# Mutating an antibody Fv against a bacterial mRNA interferase

The antibody Fv covered a patch of helix, loop and strand on a bacterial mRNA interferase, where alanine, leucine and proline side chains lay beside exposed charges. All structures and binding outcomes below were predicted by computation, and experiments might show otherwise.

Target sequence: MKRGEIRWANLPGPTGSGPGHRRPVLVVQSNPFNQSRIATVIVAVITSNLALAEAPGNVRLSKRDSGLSRPSTINVSQLVTLDRALLGERVGVLPAVILARVDDGLRLIIGV

Starting Fv: VH: EVQLLESGGGLVQPGGSLRLSCAASGFTFSSYLMSWVRQAPGKGLEWVSAIDDDFDLIYYADSVKGRFTISRDNSKNTLYLQMNSLRAEDTAVYYCAKFPYGGRYWGQGTLVTVSS VL: DIQMTQSPSSLSASVGDRVTITCRASQSVSDILNWYQQKPGKAPKLLIYASLMLQSGVPSRFSGSGSGTDFTLTISSLQPEDFATYYCQQVSPNLRRTFGQGTKVEIK

This is the structural model for those sequences.
């Protein structure tokens, strides 16, 4: 997988041992790490809550740009480290202009 | 610099029609959700309609649903509001607005007066 | 739709006063609540977005707080240029937006 890919992922439930949640995620981990033997991947969660695009750094995501069946929000505040085994099929790849907005949001949220 | 310029307002009789335009510049218009907000004289703000960049989401306030149609021409950087079956309560200044957050720019508005 | 009730509808205050305006939602909303300032004959100007984030170029005497159903705009020391009408706006998860009725701040 590569940075900028949108994939389905099985996220752990809020109680840890409950049923997992199948959610779209954006791969934000850099490609040198993606191409390594590291067992984990850093992703940003994608949500159907469109109002969250109004939060600082978040990015609204159209069906066309994502390959998802509905408009959505990339939530840069919800960064999750996953086992690679929890990543599923690729839905799409972000256009460079949209990924650049995500990069700006990540810099804002992380403070770098 | 982001600029939004509304036009097409005027005096119209009840039951009539008007088409509002909003010319946009200073940003990549085709990448942003756009909306209309109105304000009746001496009253508060009322959100009217919104349209996203690839037409996946089109929304209307209940007060205008079925009578107003929002549209956009991304090649002309222009947002439109077609207003049909106009009523006296539609009298307002109509603002064009760009979303999301941080860049919530507004035009200066165009006045629509619905009166006999 | 979610109804937003601002309080008070108007107030009189002097330069230097601390001013507090509240906005109550008819049901719990996300933290996406915005505050706007509007002067007569002008378009609204964004002050606060996402409940507590200060818009670039807005003086630090403005602050926002709250969550759920109750939100507050505070002006810590009122200045002559702050006499205006203030509106809250909520954004729902499906992008419906509702404004409060407005609060007019007048010189005493």
């Amino acid at each position: 997988m590569k940075r900028g890919e949108i994939r389905w992922a099985n996220l752990p439930g809020p109680t840890g041992s409950g049923p997992g949640h199948r959610r779209p995620v954006l791969v934000v981990q850099s490609n040198p790490f993606n191409q390594s033997r590291i067992a984990t991947v850093i992703v940003a969660v994608i949500t159907s809550n469109l109002a969250l695009a109004e939060a600082p750094g978040n990015v609204r995501l159209s069906k066309r740009d994502s390959g998802l069946s509905r408009p959505s929000t990339i939530n840069v505040s919800q960064l999750v480290t996953l086992d690679r085994a929890l990543l599923g099929e690729r839905v799409g790849v972000l256009p460079a202009v949209i990924l650049a907005r995500v990069d700006d949001g990540l810099r804002l949220i992380i403070g770098v | 610099e982001v600029q939004l310029l509304e036009s097409g307002g005027g005096l119209v009789q009840p039951g009539g029609s008007l088409r509002l335009s909003c010319a946009a510049s200073g940003f990549t218009f085709s990448s942003y959700l756009m909306s209309w907000v109105r304000q009746a004289p001496g009253k508060g703000l009322e959100w009217v309609s919104a349209i996203d960049d690839d037409f996946d989401l089109i929304y209307y306030a209940d007060s205008v649903k079925g009578r107003f149609t929002i549209s956009r021409d991304n090649s002309k950087n222009t947002l439109y509001l077609q207003m049909n079956s106009l009523r006296a309560e539609d009298t307002a200044v109509y603002y064009c607005a760009k979303f999301p957050y941080g860049g919530r720019y507004w035009g200066q508005g165009t006045l629509v007066t619905v009166s006999s | 739709d979610i109804q937003m009730t601002q309080s008070p509808s108007s107030l009189s205050a002097s330069v230097g006063d601390r001013v507090t305006i509240t906005c109550r939602a008819s049901q719990s909303v996300s933290d996406i609540l915005n505050w706007y300032q509007q002067k007569p004959g002008k378009a609204p100007k964004l002050l606060i977005y996402a409940s507590l984030m200060l818009q670039s170029g807005v003086p630090s005497r403005f602050s926002g707080s709250g969550s759920g159903t109750d939100f507050t705009l505070t002006i810590s020391s009122l200045q002559p240029e702050d006499f205006a009408t203030y509106y809250c706006q909520q954004v729902s998860p499906n992008l419906r937006r509702t404004f409060g009725q407005g609060t007019k701040v007048e010189i005493k």

Numbering is sequential along each chain. The prefixes H: and L: mark the binder's heavy and light chains, and target residues have no prefix. Initially, the light chain covered much of the stretch from N49 to P56, while the acidic CDR-H2 loop faced R60, K63 and R64. Each round mutated the parent, meaning the best design so far.

## Round 1: L:S30N

L:S30N was predicted to leave the Fv binding about as tightly as before. In CDR-L1, the serine had grazed A51, and the asparagine grazed N49 instead. One small polar residue apparently served as well as another at this rim position, and the parent was kept.

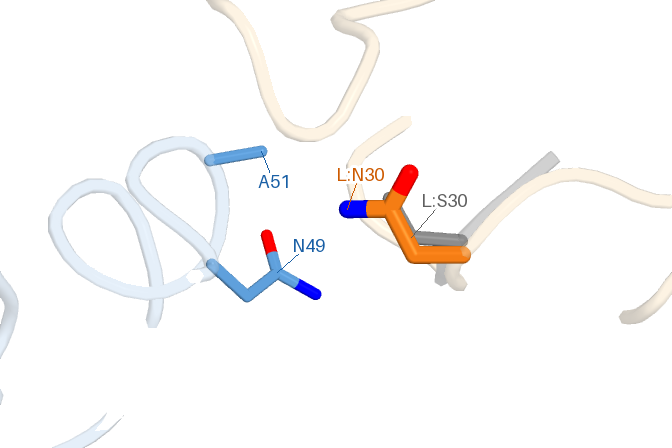
L:S30N near N49 and A51, with the old side chain in gray, the new one in orange and target residues in blue. Only one of the repeated predictions is pictured each time, with dashes for its possible hydrogen bonds; some don't hold up in repeat predictions, and the text doesn't count them.

## Round 2: H:Y32W+L:Y49D

The H:Y32W+L:Y49D mutant was expected to bind less avidly than the parent and was dropped. H:Y32 in CDR-H1 had only brushed R101, whereas framework residue L:Y49 had rested on P56. The mutant could not be placed reliably. Aspartate would probably cover a proline ring poorly, but the tryptophan may also have contributed.

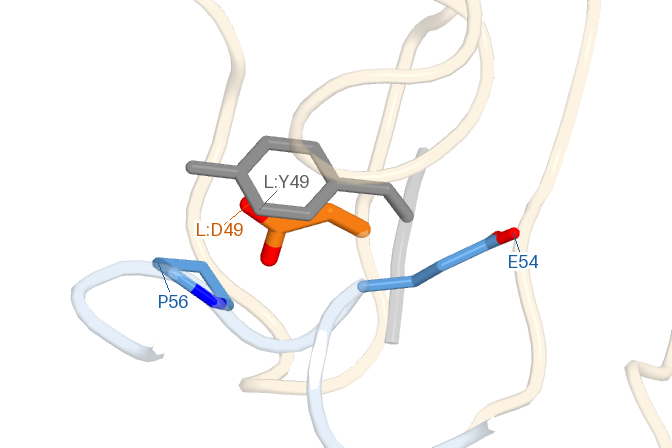
L:Y49D with target residues E54 and P56.

## Round 3: H:Y101E+L:I32F

The Fv carrying H:Y101E+L:I32F underperformed the parent in predicted binding and was set aside. H:Y101 in CDR-H3 had hydrogen-bonded to the N58 backbone, and L:I32 in CDR-L1 had packed against A51, E54 and A55. The new contacts were uncertain, although an acid near E54 or a bulky ring against the alanines could have been unfavorable.

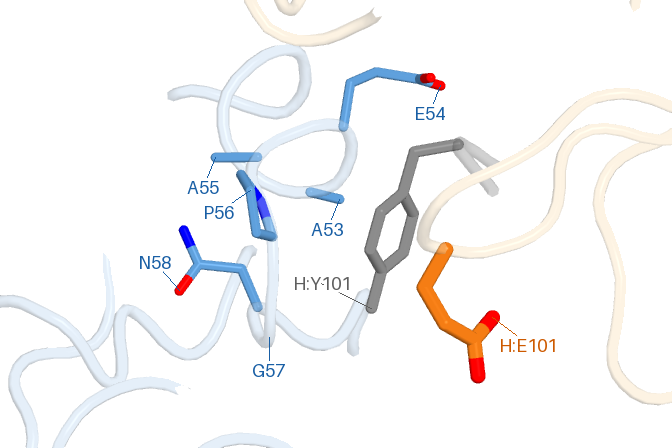
H:Y101E laid onto the parent's pose, beside target residues A53 through N58.

## Round 4: L:I32V+L:S92A

Put simply, L:I32V+L:S92A loosened predicted binding, so the parent stayed. No dependable binding geometry emerged. Valine offered one carbon less to cover A51, E54 and A55, while alanine removed a hydroxyl from a CDR-L3 residue that had skimmed A51. Either loss might have mattered.

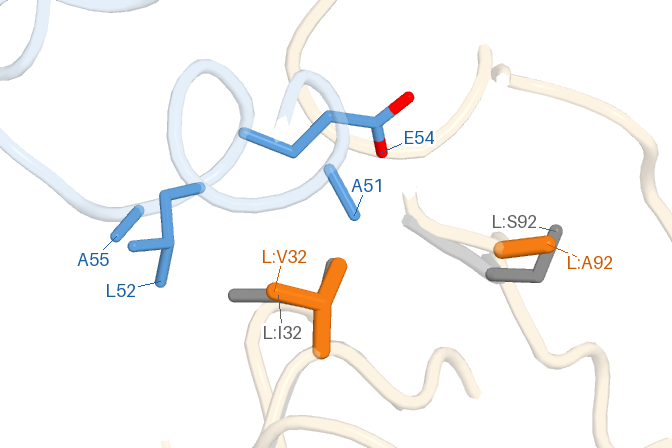
L:I32V+L:S92A with target residues A51, L52, E54 and A55.

## Round 5: H:F99M+L:Y49V

The H:F99M+L:Y49V mutant was predicted to bind less avidly than the parent and was discarded. H:F99 in CDR-H3 had lightly touched E54, and L:Y49 had covered P56. The mutant's placement was unresolved. As in round 2, losing the aromatic ring over P56 was a plausible cause, though it was never tested alone.

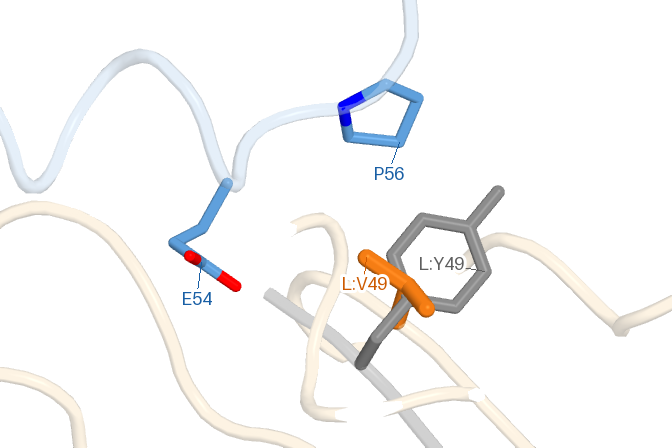
L:Y49V with target residues E54 and P56.

## Round 6: H:F99Y+L:V91I

With H:F99Y+L:V91I, the Fv fell short of the parent in computed binding, and neither mutation was kept. Both enlarged a side chain, one at the edge of E54 and the other in CDR-L3 against A51. Crowding was possible, but there was no trustworthy structure to confirm it.

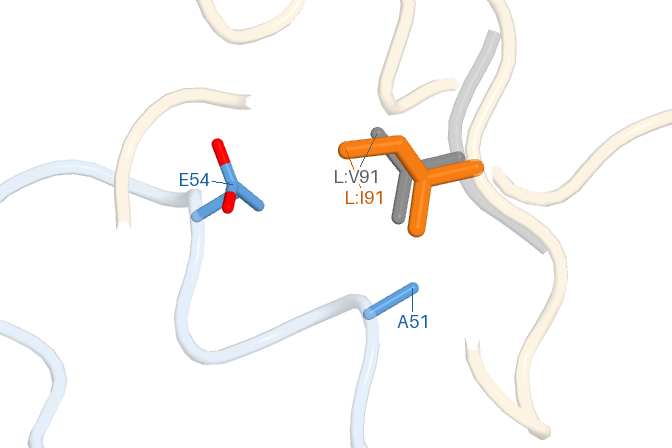
L:V91I with target residues A51 and E54.

## Round 7: H:D53T+L:S30L

H:D53T+L:S30L made the modelled Fv hold the target less tightly and was not retained. H:D53 in CDR-H2 had formed a salt bridge with R60 while lying near the like-charged D65. Threonine removed the charge behind both effects, and leucine replaced the serine beside A51. The resulting contacts could not be assigned.

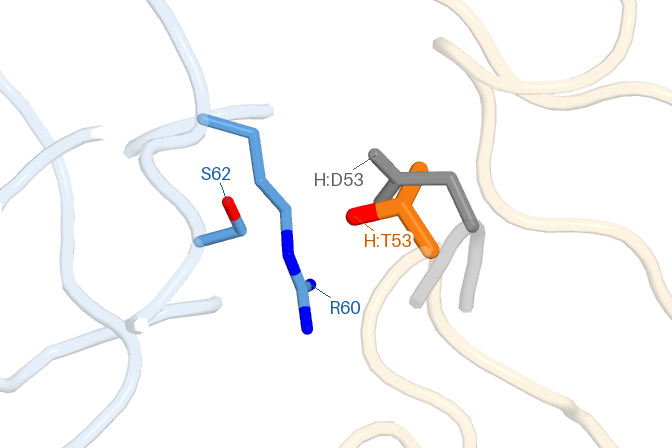
H:D53T with target residues R60 and S62.

## Round 8: L:S92G

The L:S92G mutant was expected to bind less avidly than the parent, which was kept. The serine had scarcely reached A51 and the mutant had no well-defined placement, so contacts did not explain the result. Glycine may have made CDR-L3 too flexible between the contact residues L:V91 and L:P93.

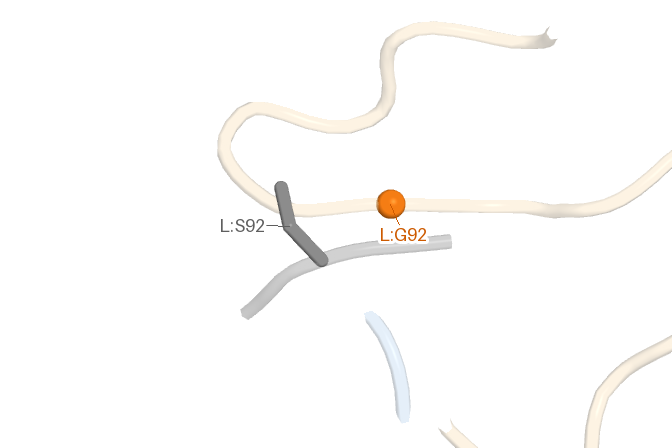
L:S92G, with no target residue close enough to be drawn.

## Round 9: H:R104I+L:I32T

The Fv bearing H:R104I+L:I32T trailed the parent in predicted binding and was dropped. H:R104 in CDR-H3 had made no lasting target contact, whereas L:I32 had lain against A51, E54 and A55. The smaller, polar threonine may have suited that patch less well, although the mutant's geometry remained uncertain.

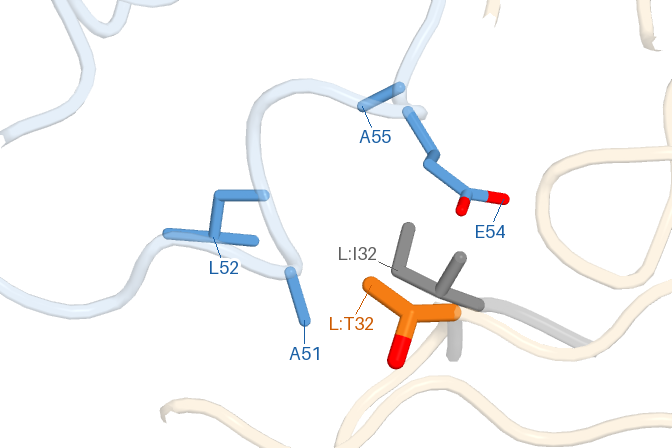
L:I32T with target residues A51, L52, E54 and A55.

## Round 10: H:R104P+L:P93S

In short, H:R104P+L:P93S weakened predicted binding, and the parent stood. L:P93 had packed against N49 and made a backbone-to-backbone hydrogen bond with L50, while H:R104 had no steady target partner. No reliable complex emerged. Removing a proline from CDR-L3 or adding one to CDR-H3 could have altered loop shape.

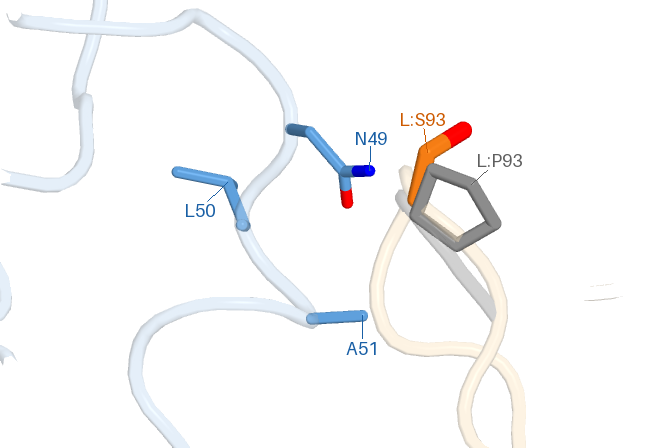
L:P93S with target residues N49, L50 and A51.

## Round 11: H:F55Y+H:Y101V

The H:F55Y+H:Y101V mutant was predicted to bind more avidly than the parent and replaced it. Neither aromatic residue at H:55, in CDR-H2, contacted the target steadily. At H:101, the hydrogen bond to the N58 backbone gave way to a glancing contact with A53. These contacts did not explain the gain, and neither mutation could be credited alone.

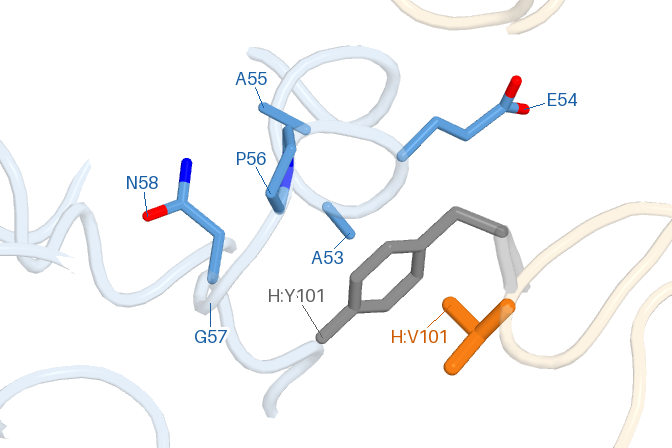
H:Y101V beside target residues A53 through N58.

## Round 12: L:I32T+L:A50S

The Fv carrying L:I32T+L:A50S fell far below the parent in predicted binding and was discarded. L:I32 had packed against A51, L52, E54 and A55, while L:A50 in CDR-L2 had brushed E54, A55 and P56. The mutant could not be positioned with confidence. Its new hydroxyl groups may have been costly to bury against this largely nonpolar surface.

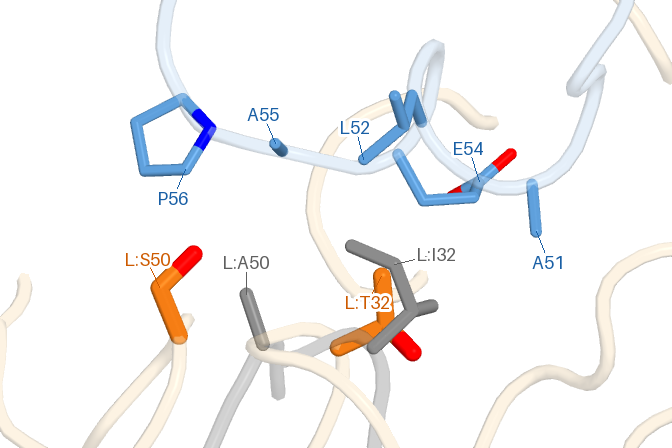
L:I32T+L:A50S with target residues A51, L52, E54, A55 and P56.

## Round 13: H:Y55D+L:M53F

H:Y55D+L:M53F tightened predicted binding, and both mutations were carried forward. Where the tyrosine had lacked a steady contact, H:D55 formed a salt bridge with R60, hydrogen-bonded to the K63 backbone and packed against S62, K63 and P71. Meanwhile, H:D53 lost its own bridge to R60. In CDR-L2, L:F53 lay on P56 as the methionine had. The short acid appeared well matched to this basic patch, but its effect was not separated from that of the phenylalanine.

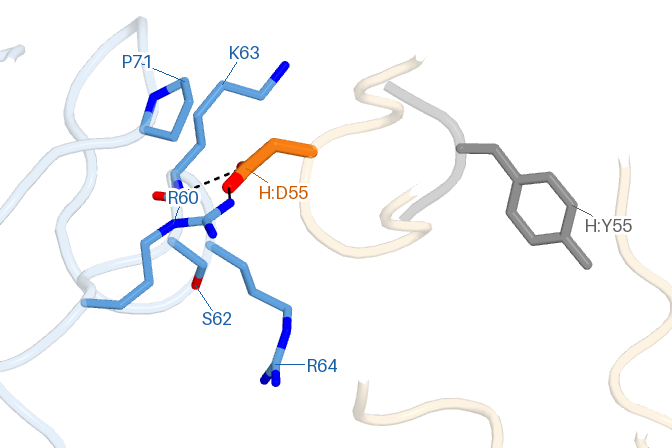
H:Y55D near R60, S62, K63, R64 and P71, with the old binder laid onto the new pose.

## Round 14: L:S30L

The L:S30L mutant was expected to bind far less avidly than the parent and was rejected. The serine had only grazed N49 and A51, and the leucine variant had no dependable placement, so contacts did not account for so large a loss. Given the tolerance of asparagine in round 1, this rim position seemed to prefer a compact polar residue.

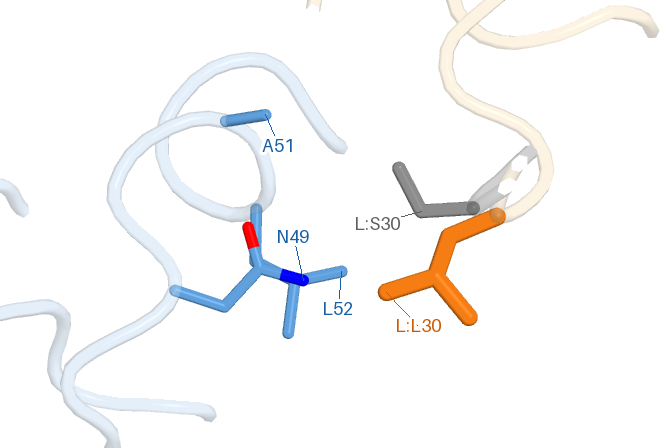
L:S30L with target residues N49, A51 and L52.

## Round 15: H:D55E+L:V91F

With H:D55E+L:V91F, the Fv greatly underperformed the parent in computed binding, and neither mutation was kept. Its contacts were unresolved. Glutamate preserved the charge but may have been too long to engage both R60 and the K63 backbone. Alternatively, phenylalanine may have overfilled the valine's space against A51 and E54.

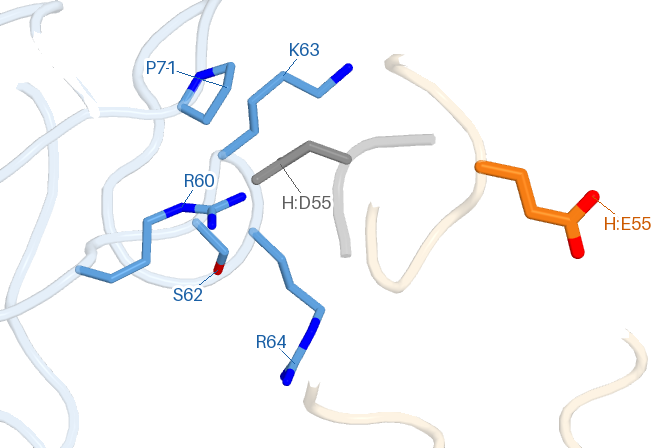
H:D55E laid onto the parent's pose, near R60, S62, K63, R64 and P71.

## Round 16: L:L95Q

Put simply, L:L95Q made the Fv stick less tightly in the prediction, so the parent remained. This CDR-L3 leucine had packed against L50. Glutamine still did so and added a hydrogen bond to the L50 backbone, but that bond presumably failed to repay the cost of withdrawing an amide from water.

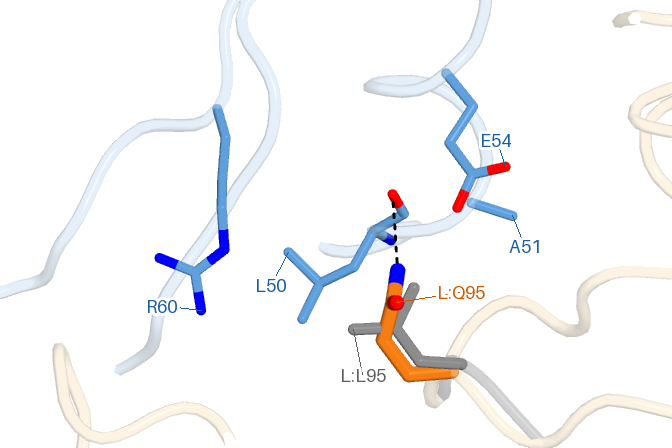
L:L95Q with target residues L50, A51, E54 and R60.

## Round 17: H:D54L

The H:D54L mutant was predicted to bind more avidly than the parent and was adopted. In the parent, this CDR-H2 aspartate had made only marginal contact with S62. Leucine packed against R60 and S62, and its backbone hydrogen-bonded to R60. With H:D52 and H:D55 already pairing with that arginine, nonpolar cover was probably worth more than another acid.

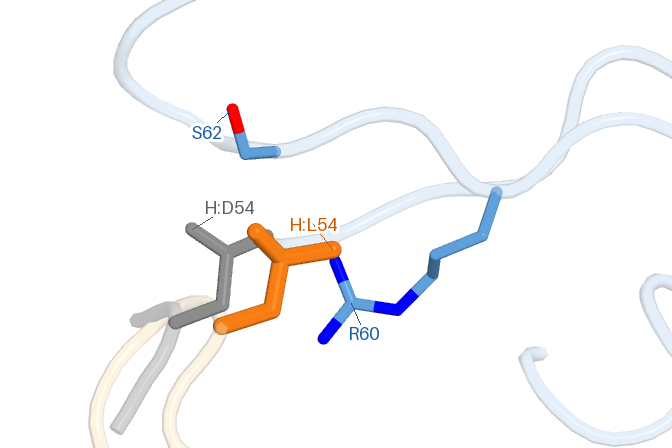
H:D54L with target residues R60 and S62.

## The resulting design and the target's preferences

The best design came from round 17 and differed from the start by H:D54L+H:F55D+H:Y101V+L:M53F. Its predicted binding was far better than that of the starting Fv, and its interface was modelled with moderate confidence.

Final Fv: VH: EVQLLESGGGLVQPGGSLRLSCAASGFTFSSYLMSWVRQAPGKGLEWVSAIDDLDDLIYYADSVKGRFTISRDNSKNTLYLQMNSLRAEDTAVYYCAKFPVGGRYWGQGTLVTVSS VL: DIQMTQSPSSLSASVGDRVTITCRASQSVSDILNWYQQKPGKAPKLLIYASLFLQSGVPSRFSGSGSGTDFTLTISSLQPEDFATYYCQQVSPNLRRTFGQGTKVEIK

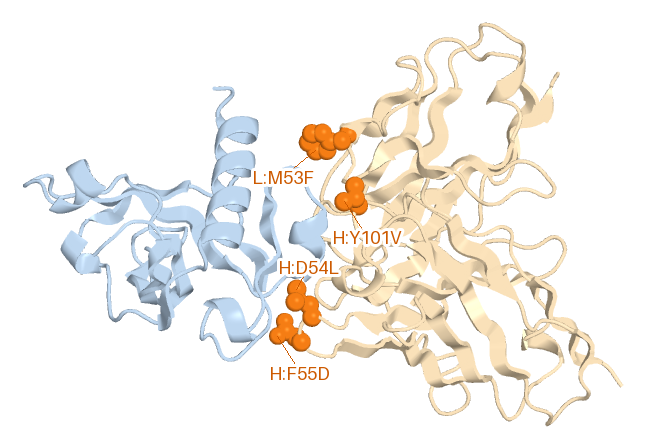
The final complex, with the target in pale blue, the binder in pale orange and side chains that differ from the start as orange spheres.

On the target's basic patch, the predictions favored short acids at H:52 and H:55 to pair with R60, with H:D55 also reaching the K63 backbone. Leucines completed this region, H:L54 against R60 and S62 and H:L57 against P71.

Across N49 to P56, they favored closely fitting nonpolar residues: L:I32 and L:V91 around A51, L:L95 on L50, and aromatic rings at L:49 and L:53 over P56. L:P93 supplied a backbone hydrogen bond to L50, and L:R97 a salt bridge to E54. The roles of H:D52, H:L57 and L:R97 rested on contacts alone, since none was mutated.

Single mutations argued against leucine at L:30, glycine at L:92 and glutamine at L:95. Less directly, the predictions for paired mutations favored keeping isoleucine at L:32 and the ring at L:49, and avoiding extra bulk at L:91 or a longer acid at H:55.